# Fitting a nanobody to a PIN domain-containing protein

How can a binder cover an oily surface that has charged groups around it? Nonpolar side chains favor being buried, while charges and backbone polar groups pay a price for leaving water unless they find new partners. The target here, a PIN domain-containing protein from the TACK group of archaea, poses this problem at a mostly helical site where leucines lie close to glutamates and aspartates.

Target sequence: MSLILIDTNVFLELLLGRKRAEECERLLDLVSKGEIEAVVTHFSVHALEAILKDSEALILLLRNIQYSSGLYVYSTDLTEEEAIAIVSQKMGRDFDDSLQYYVAKKLGAECIVSFDKHFDGLDIPRVEPKHILERTRKR

Starting nanobody sequence: QLQLVESGGGLVQAGGSLRLSCTASGSFYKMGWFRQGPGKEREFVAYIRVFAGGTYYADSVKGRFTISRDNAKNTLYLQMNSLKSEDTAVYYCAASGYFEPDMVVWGKGTRVTVSS

Co-folded model of the target and the binder:
């Protein structure tokens, strides 16, 4: 089974009720049930924590992440983050994008699921939730 | 454990107004109203994304119905104005979490009858 990495903005699209919330919700439903295996970085989780100001919203989010059988949280250590910062500088990419890419490569993710086109051109494809859903539905 | 309890249904004349309430025993991301008229399938009426604040309505009720939530009371409301006989139905409160596109918790319903 191929692993995917889910970027922060996929969660935000749903949590903030944006235009593409439905496709994010459908993808995360499959992940929560264990039909798709996915990783989210703890960096992304902390970013969501910083953005959500409502304690009730945050508690519900963290609970839903914890109880999602297909969702794994990966935490980088400081040695990894130093290496990421060096690569970020050399490639002219911001640290956040470089961290997501690093984790995707380390864990062997087949793609990065993100609306951020800054992931285009890497040796791991960027896809949007609808692409995953279209592939899953044809079964 | 998780429960949704509707209230506020009753008999009302066409052109009148009614407010439905739904009290939740837990936290949800989506809460909404569905209805089932005599001999018809259950149909969507309105829903709200609790923390994001977005509201969504079926075309048949736009401009006449308003969905809202009182956060302190964990209570969902449906204000129904300019009622028509076609609005006669059992109204159900429903809810789901962040990662659940379909409603997973349902109330038992409250009956609304609109008379001519």
């Amino acid at each position: 089974m191929s692993l995917i990495l889910i970027d922060t903005n996929v969660f935000l699209e749903l949590l903030l009720g944006r235009k593409r919330a439905e496709e994010c919700e459908r993808l995360l439903d499959l992940v929560s049930k264990g039909e798709i295996e996915a990783v989210v970085t703890h960096f992304s989780v902390h970013a969501l924590e910083a953005i959500l100001k409502d304690s009730e919203a945050l508690i519900l989010l963290l609970r839903n992440i914890q109880y999602s059988s297909g969702l794994y949280v990966y935490s980088t250590d400081l040695t990894e983050e130093e290496a990421i910062a060096i690569v970020s500088q050399k490639m002219g990419r911001d640290f956040d994008d470089s961290l997501q890419y690093y984790v995707a490569k380390k864990l062997g993710a087949e793609c990065i699921v993100s609306f951020d086109k800054h992931f285009d051109g890497l040796d791991i494809p960027r896809v949007e939730p609808k692409h995953i859903l279209e592939r899953t539905r044809k079964r | 454990q998780l429960q949704l309890v509707e209230s506020g249904g009753g008999l009302v004349q066409a052109g009148g107004s009614l407010r439905l309430s739904c009290t939740a025993s837990g936290s949800f991301y989506k809460m909404g109203w569905f209805r089932q008229g005599p001999g018809k399938e259950r149909e969507f009426v309105a829903y709200i994304r609790v923390f994001a604040g977005g509201t969504y309505y079926a075309d048949s009720v736009k401009g006449r119905f308003t969905i809202s939530r009182d956060n302190a009371k964990n209570t969902l409301y449906l204000q129904m104005n300019s009622l028509k006989s076609e609005d006669t139905a059992v109204y159900y409160c429903a809810a789901s979490g962040y990662f659940e596109p379909d409603m997973v918790v349902w109330g038992k319903g409250t009956r609304v009858t609109v008379s001519s």

The structures and binding effects below all come from a structure prediction model, so they are plausible estimates and have not been measured. Residues are numbered sequentially along each chain, without an antibody numbering scheme. Each candidate is made from the best design so far and compared with it.

## 1. Tyr29→Phe/Phe99→His

What happens when the starting nanobody receives Tyr29→Phe/Phe99→His?

The candidate is predicted to bind far more weakly. In the starting design, binder Tyr29 rests against target Leu14 and Leu15 and hydrogen-bonds to their backbone. Binder Phe99 sits among target Phe11, Leu14, Leu28, Ser32, Asn64 and Ile65, a largely nonpolar group of helical residues.

Phenylalanine at 29 lacks the hydrogen-bonding hydroxyl, and histidine at 99 is smaller and more polar than the ring it replaces. Either could be costly, but the candidate has no reliable modelled pose and the effects cannot be separated. The starting design is kept.

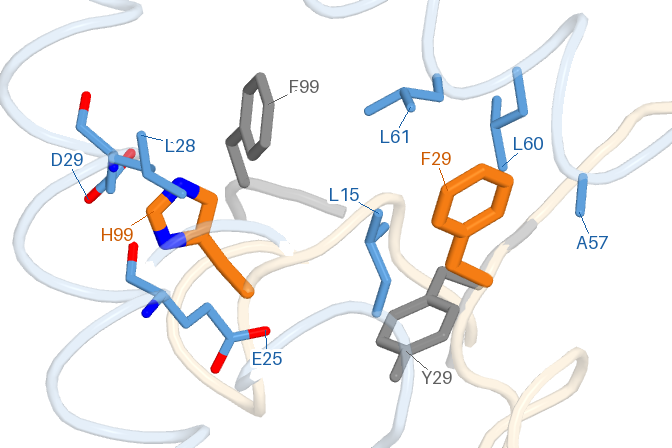
Tyr29→Phe/Phe99→His is laid onto the earlier design's pose, with old side chains in gray, new ones in orange and target residues, including Leu15, Leu28 and Leu61, in blue. These views use one predicted model apiece and draw its polar contacts as dashes; the text follows the consensus of the predictions, so the two can differ.

## 2. Tyr98→Phe

How does the starting design respond to Tyr98→Phe?

This substitution is predicted to be deleterious. Binder Tyr98 lies against target Leu15, Leu60, Leu61 and Asn64. Its hydroxyl bonds to the backbone of target Ala57, and its own backbone bonds to Asn64. Phenylalanine keeps the ring but cannot make the Ala57 bond, which is a likely reason for the loss, although the new complex is too uncertain to inspect. Tyr98 stays.

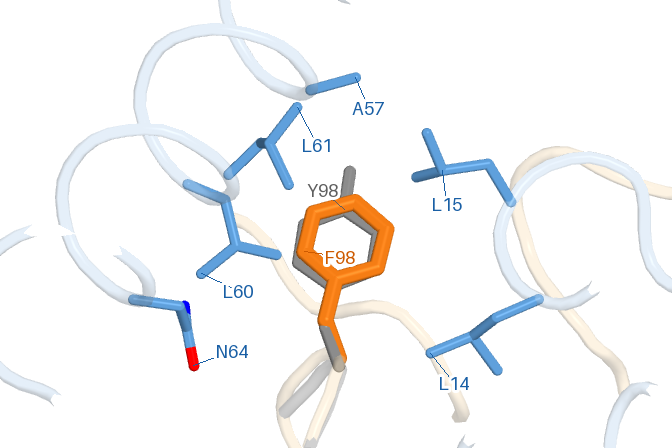
Tyr98→Phe is shown with target Leu15, Ala57, Leu60, Leu61 and Asn64.

## 3. Lys30→Tyr

What does Lys30→Tyr, an exchange of a charge for an aromatic ring, do?

The result is a predicted loss. Binder Lys30 forms a salt bridge with Glu25, on a target helix, and a neutral tyrosine cannot replace that pairing. The loss probably reflects the missing charge, though the bulk of the ring may also matter, since its position cannot be established. Lys30 is retained.

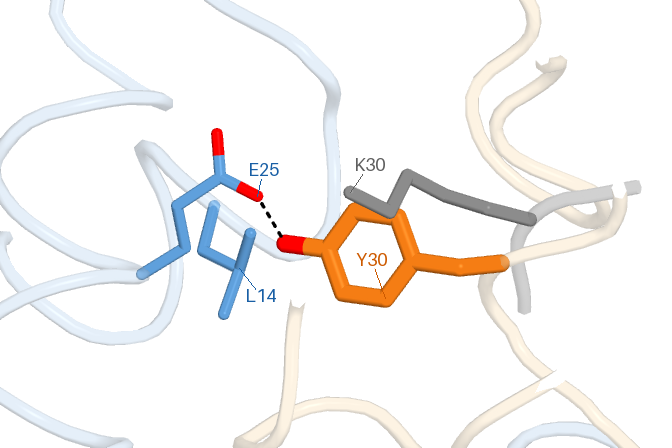
Lys30→Tyr appears beside target Leu14 and Glu25.

## 4. Pro101→Arg

How does the design fare with Pro101→Arg?

It is predicted to bind more tightly. Binder Pro101 touches target Glu25 and Asp29 but offers them no charge. Arginine keeps these contacts, forms salt bridges with target Glu22 and Glu25, and bonds through its backbone to Asp29. Nearby, binder Phe99 gains a backbone-to-backbone hydrogen bond with Asp29 and loses touch with target Ser32.

A positive side chain plausibly suits this acidic stretch, and replacing proline also frees a backbone NH. These advantages appear to outweigh the arginine's closeness to the like charge of target Arg26. The candidate becomes the best design so far.

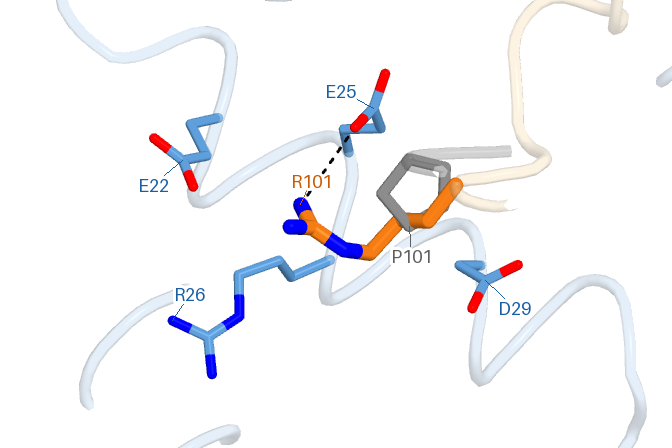
Pro101→Arg is shown with target Glu22, Glu25, Arg26 and Asp29.

## 5. Phe99→Ala

With Arg101 in the binder, what is the effect of Phe99→Ala?

A large predicted loss follows. The ring of binder Phe99 contacts target Phe11, Leu14, Leu28, Asn64 and Ile65, and alanine cuts it back to a methyl group. No dependable pose emerges, but so small a side chain would presumably leave much of that nonpolar surface uncovered. The substitution is dropped.

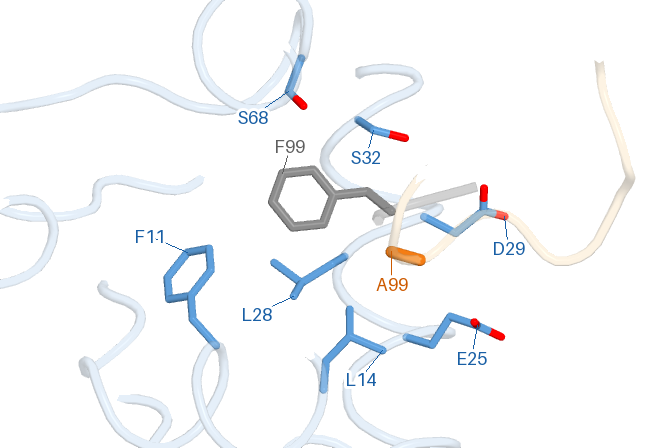
Phe99→Ala is overlaid on the earlier design's pose, among target Phe11, Leu14, Leu28 and Ser32.

## 6. Tyr98→Phe

What does Tyr98→Phe do in the design that carries Arg101?

The candidate is expected to be a much weaker binder. Before the substitution, binder Tyr98 still lies against target Leu15, Leu60 and Leu61 and bonds to the Ala57 backbone. The phenylalanine version again cannot be placed with confidence. The added contacts at binder position 101 apparently do not make the hydroxyl dispensable, and tyrosine stays.

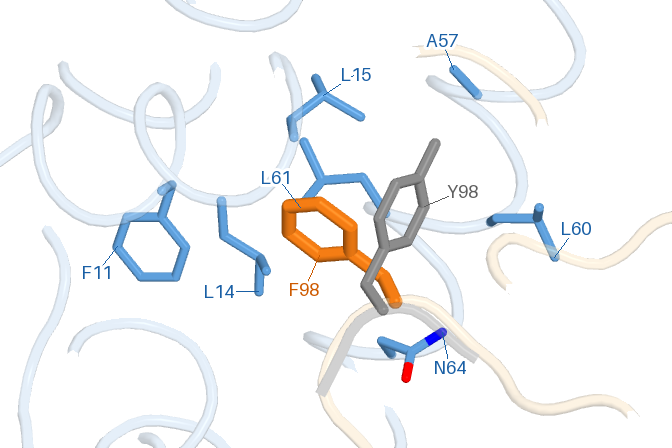
Tyr98→Phe is drawn with target residues including Phe11, Leu15, Ala57 and Leu61.

## 7. Phe99→His

How does Phe99→His behave on its own?

It is predicted to be very harmful. Histidine is flat and aromatic, but its ring nitrogens need polar partners, which target Phe11, Leu14, Leu28 and Ile65 cannot supply with their side chains. This explanation is an inference from the contacts of binder Phe99, because the new pose is uncertain.

Phe99→His alone could thus account for a loss like that of candidate 1, which leaves the effect of Tyr29→Phe unresolved. Phe99 is kept.

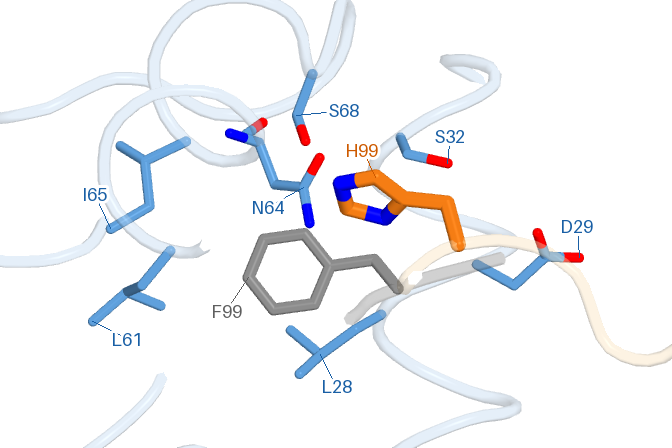
Phe99→His is shown near target Leu28, Ser32, Leu61, Asn64 and Ile65.

## 8. Thr55→Ala/Asp102→Glu

What follows from Thr55→Ala/Asp102→Glu?

Together they give a predicted gain. One substitution trims a small polar side chain, and the other lengthens an acidic one by a methylene group. Neither binder position makes a consistent contact with the target before or after, so the contacts do not explain the result, and neither substitution can be credited alone. Both are carried forward with Arg101.

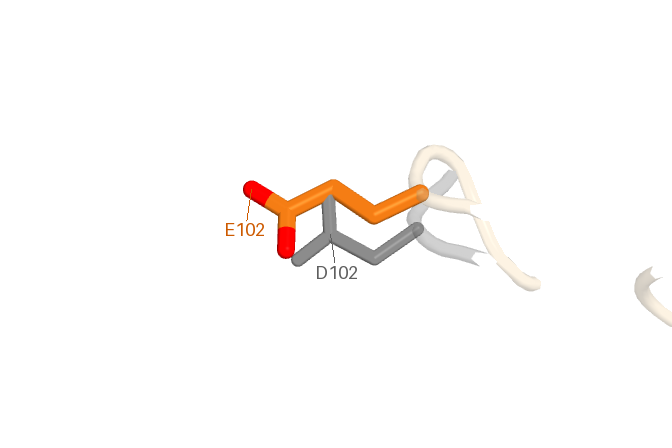
Asp102→Glu is shown with no target residue close enough to be drawn.

## 9. Tyr98→Leu

What happens when Tyr98→Leu swaps an aromatic side chain for an aliphatic one?

Binding is predicted to be much weaker. Binder Leu98 keeps the backbone hydrogen bond to target Asn64 and the contact with Leu15, and it also touches Leu14. However, it no longer reaches target Leu60 or Leu61 and cannot bond to Ala57. Elsewhere, binder Phe51 picks up target Leu60, while binder Phe99 regains target Ser32 but loses its backbone bond to Asp29.

Being nonpolar seems insufficient here, even among leucines. The position appears to favor the reach and polar tip of tyrosine, which is retained.

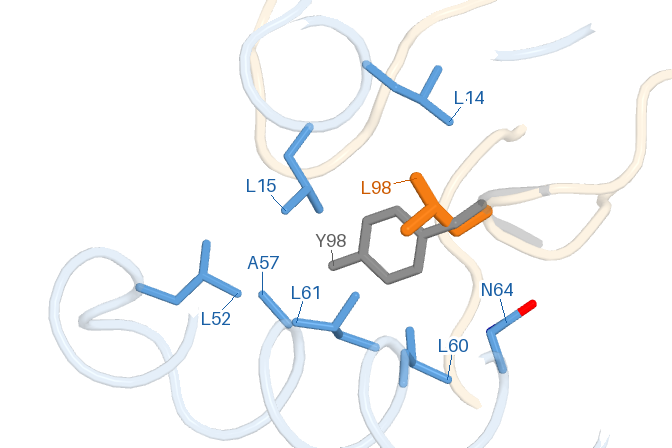
Tyr98→Leu appears with target Leu14, Leu15, Ala57, Leu60, Leu61 and Asn64.

## 10. Phe99→Ser

How does the best design so far respond to Phe99→Ser?

The substitution is predicted to be strongly deleterious. Serine is both small and polar, so it is unlikely to replace the contacts of binder Phe99 with target Phe11, Leu14, Leu28 and Ile65. The candidate has no trustworthy pose. Taken with alanine and histidine, it suggests that this position needs both bulk and nonpolar character. Phe99 remains.

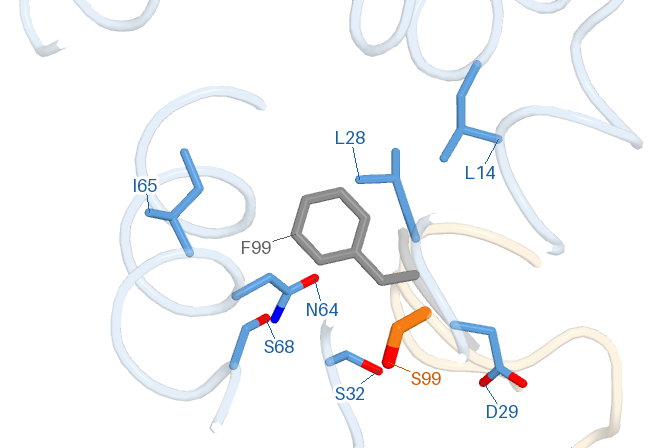
Phe99→Ser is laid onto the earlier design's pose beside target Leu14, Leu28, Asn64 and Ile65.

## 11. Tyr98→Phe

What is the effect of Tyr98→Phe once the binder carries Ala55, Arg101 and Glu102?

The predicted loss is large. This time the new contacts can be examined: binder Phe98 sits against target Leu15, Ala57, Leu60, Leu61 and Asn64, covering the same leucines as tyrosine. What disappears is the hydrogen bonding, both from the hydroxyl to Ala57 and from the binder backbone to Asn64. Because the packing survives, these bonds are the likeliest source of tyrosine's advantage. The candidate is set aside.

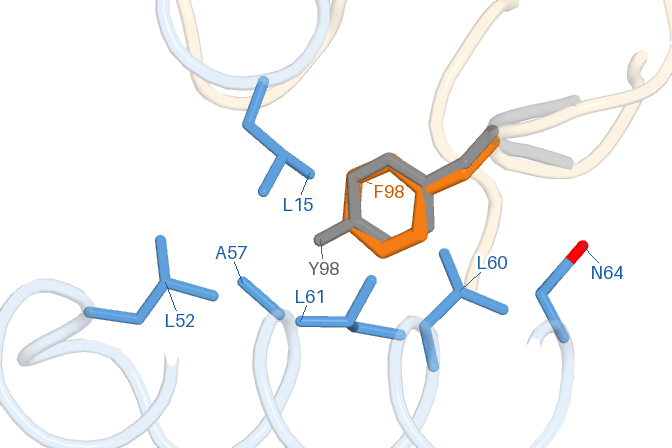
Tyr98→Phe is shown among target Leu15, Leu52, Ala57, Leu60, Leu61 and Asn64.

## 12. Tyr29→Gln

How does Tyr29→Gln affect the design?

The candidate is predicted to bind far more weakly. Binder Tyr29 both covers target Leu14 and Leu15 and bonds to their backbone. Glutamine can form hydrogen bonds in principle, but here it makes none of those contacts and only grazes target Leu60. A rigid ring probably helps by burying the leucines while holding a polar group in place, which a flexible amide side chain does less well. Tyr29 stays.

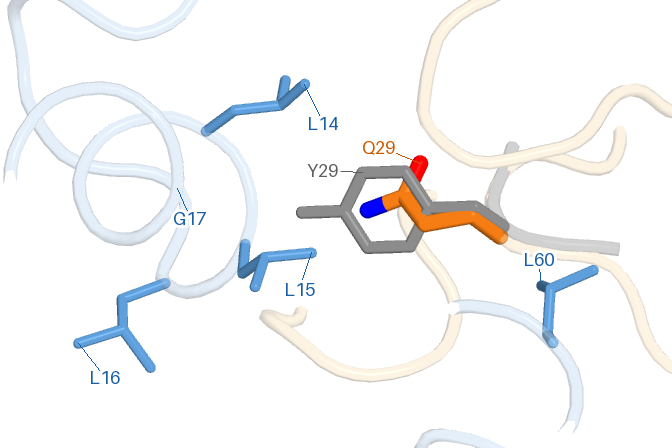
Tyr29→Gln is drawn with target Leu14, Leu15, Leu16, Gly17 and Leu60.

## 13. Arg101→Ala

What happens with Arg101→Ala?

This substitution is predicted to be beneficial. In the design it is made from, binder Arg101 forms a salt bridge with target Glu22 and touches Glu25, Arg26 and Asp29, with its charge close to that of Arg26. Alanine gives up Glu22 and Glu25 but still touches Arg26 and Asp29, without the repulsion. Binder Arg49 now pairs with target Glu25. Binder Phe99 trades its backbone bond to target Asp29 for one to Ser32 and adds a contact with Leu61.

One reading fits all the residues tried here: arginine and alanine both lift proline's backbone restriction, and alanine also avoids a like charge and may leave room for Arg49. The gain in candidate 4 therefore need not come from its salt bridges. Ala101 is carried forward.

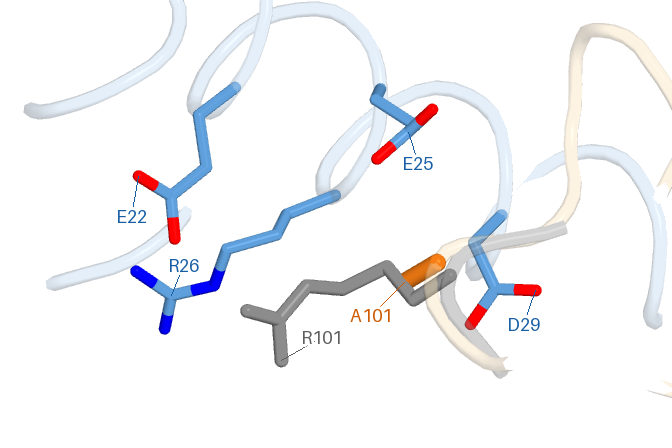
Arg101→Ala is shown with target Glu22, Glu25, Arg26 and Asp29.

## 14. Tyr29→Trp/Phe51→Trp

What do the larger rings of Tyr29→Trp/Phe51→Trp do?

They are expected to make a much weaker binder. Binder Tyr29 engages target Leu14 and Leu15, while binder Phe51 lies on target Asp54, Glu56 and Ala57, where a loop meets a helix. Tryptophan could crowd either spot, and at 29 it also removes the hydroxyl. With no reliable pose and neither substitution tested alone, the cause remains open. Neither is kept.

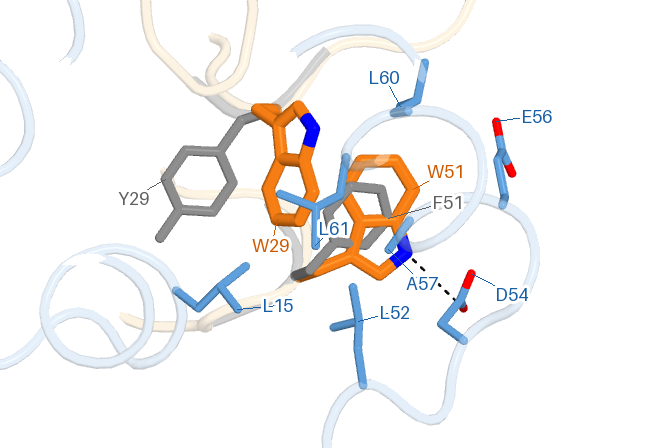
Tyr29→Trp/Phe51→Trp appears with target Leu15, Asp54, Glu56, Ala57 and Leu60.

## 15. Ser27→Gly/Tyr98→Phe

How does the design fare with Ser27→Gly/Tyr98→Phe?

The pair is predicted to be very harmful. Binder Ser27 hydrogen-bonds to target Glu56, whereas glycine only brushes Glu56 and Leu60. Binder Phe98 keeps tyrosine's packing but loses the bonds to target Ala57 and Asn64. Binder Tyr29, though unchanged, also loses its hold on target Leu15. Since Tyr98→Phe is already a predicted loss by itself, the share due to Ser27→Gly is unknown. The best design so far stands.

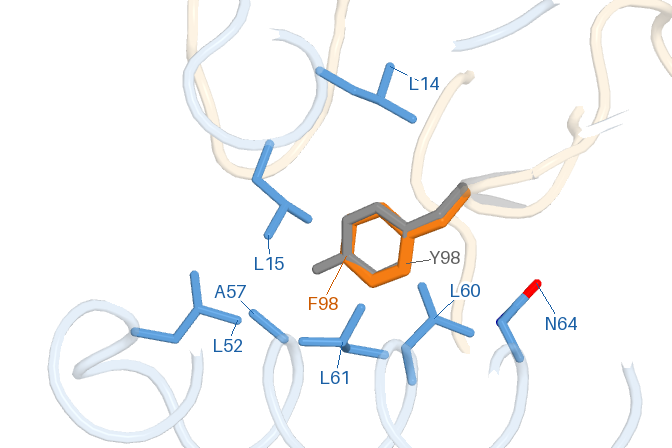
Tyr98→Phe is shown with target Leu14, Leu15, Ala57, Leu60, Leu61 and Asn64.

## The best design and what this target favors

Candidate 13 is the best overall. It differs from the starting nanobody by Thr55→Ala/Pro101→Ala/Asp102→Glu and is predicted to bind far more tightly, with a confidently modelled interface.

Final sequence: QLQLVESGGGLVQAGGSLRLSCTASGSFYKMGWFRQGPGKEREFVAYIRVFAGGAYYADSVKGRFTISRDNAKNTLYLQMNSLKSEDTAVYYCAASGYFEAEMVVWGKGTRVTVSS

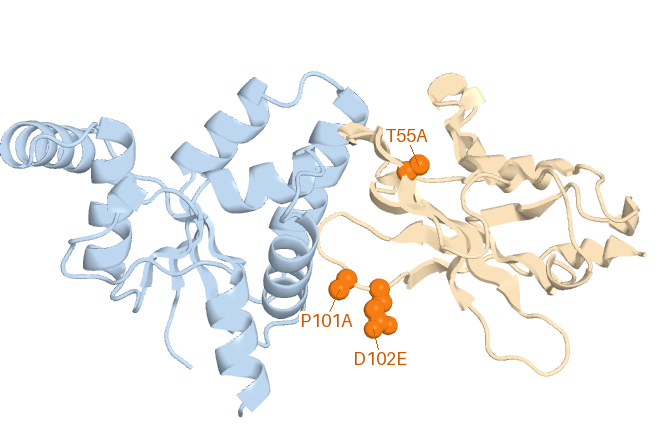
The whole final complex is shown with the target in pale blue, the binder in pale orange and the side chains that differ from the start as orange spheres.

The predictions favor an interface carried by aromatic residues at binder positions 29, 98 and 99. Position 99 prefers a large nonpolar ring to sit among target Phe11, Leu14, Leu28, Leu61 and Ile65. Positions 29 and 98 prefer tyrosine, whose ring covers leucines while its hydroxyl bonds to the target backbone.

Around this core, the favored design supplies partners for the target's acids. Binder Lys30 and Arg49 pair with target Glu25, and binder Ser27 and Arg69 engage target Glu56, although only Lys30 among these is tested alone. Binder Phe51 and Ala52 add packing. At binder position 101, next to target Arg26, small and neutral alanine does best of the residues tried.

The predictions argue against a small or polar side chain at 99, against removing the hydroxyl at 98, against glutamine at 29, and against trading the charge at 30 for tyrosine. They also disfavor enlarging 29 and 51 together to tryptophan. In these models, the target is best served by rings that cover its nonpolar surface and carry a hydroxyl where its backbone offers a partner.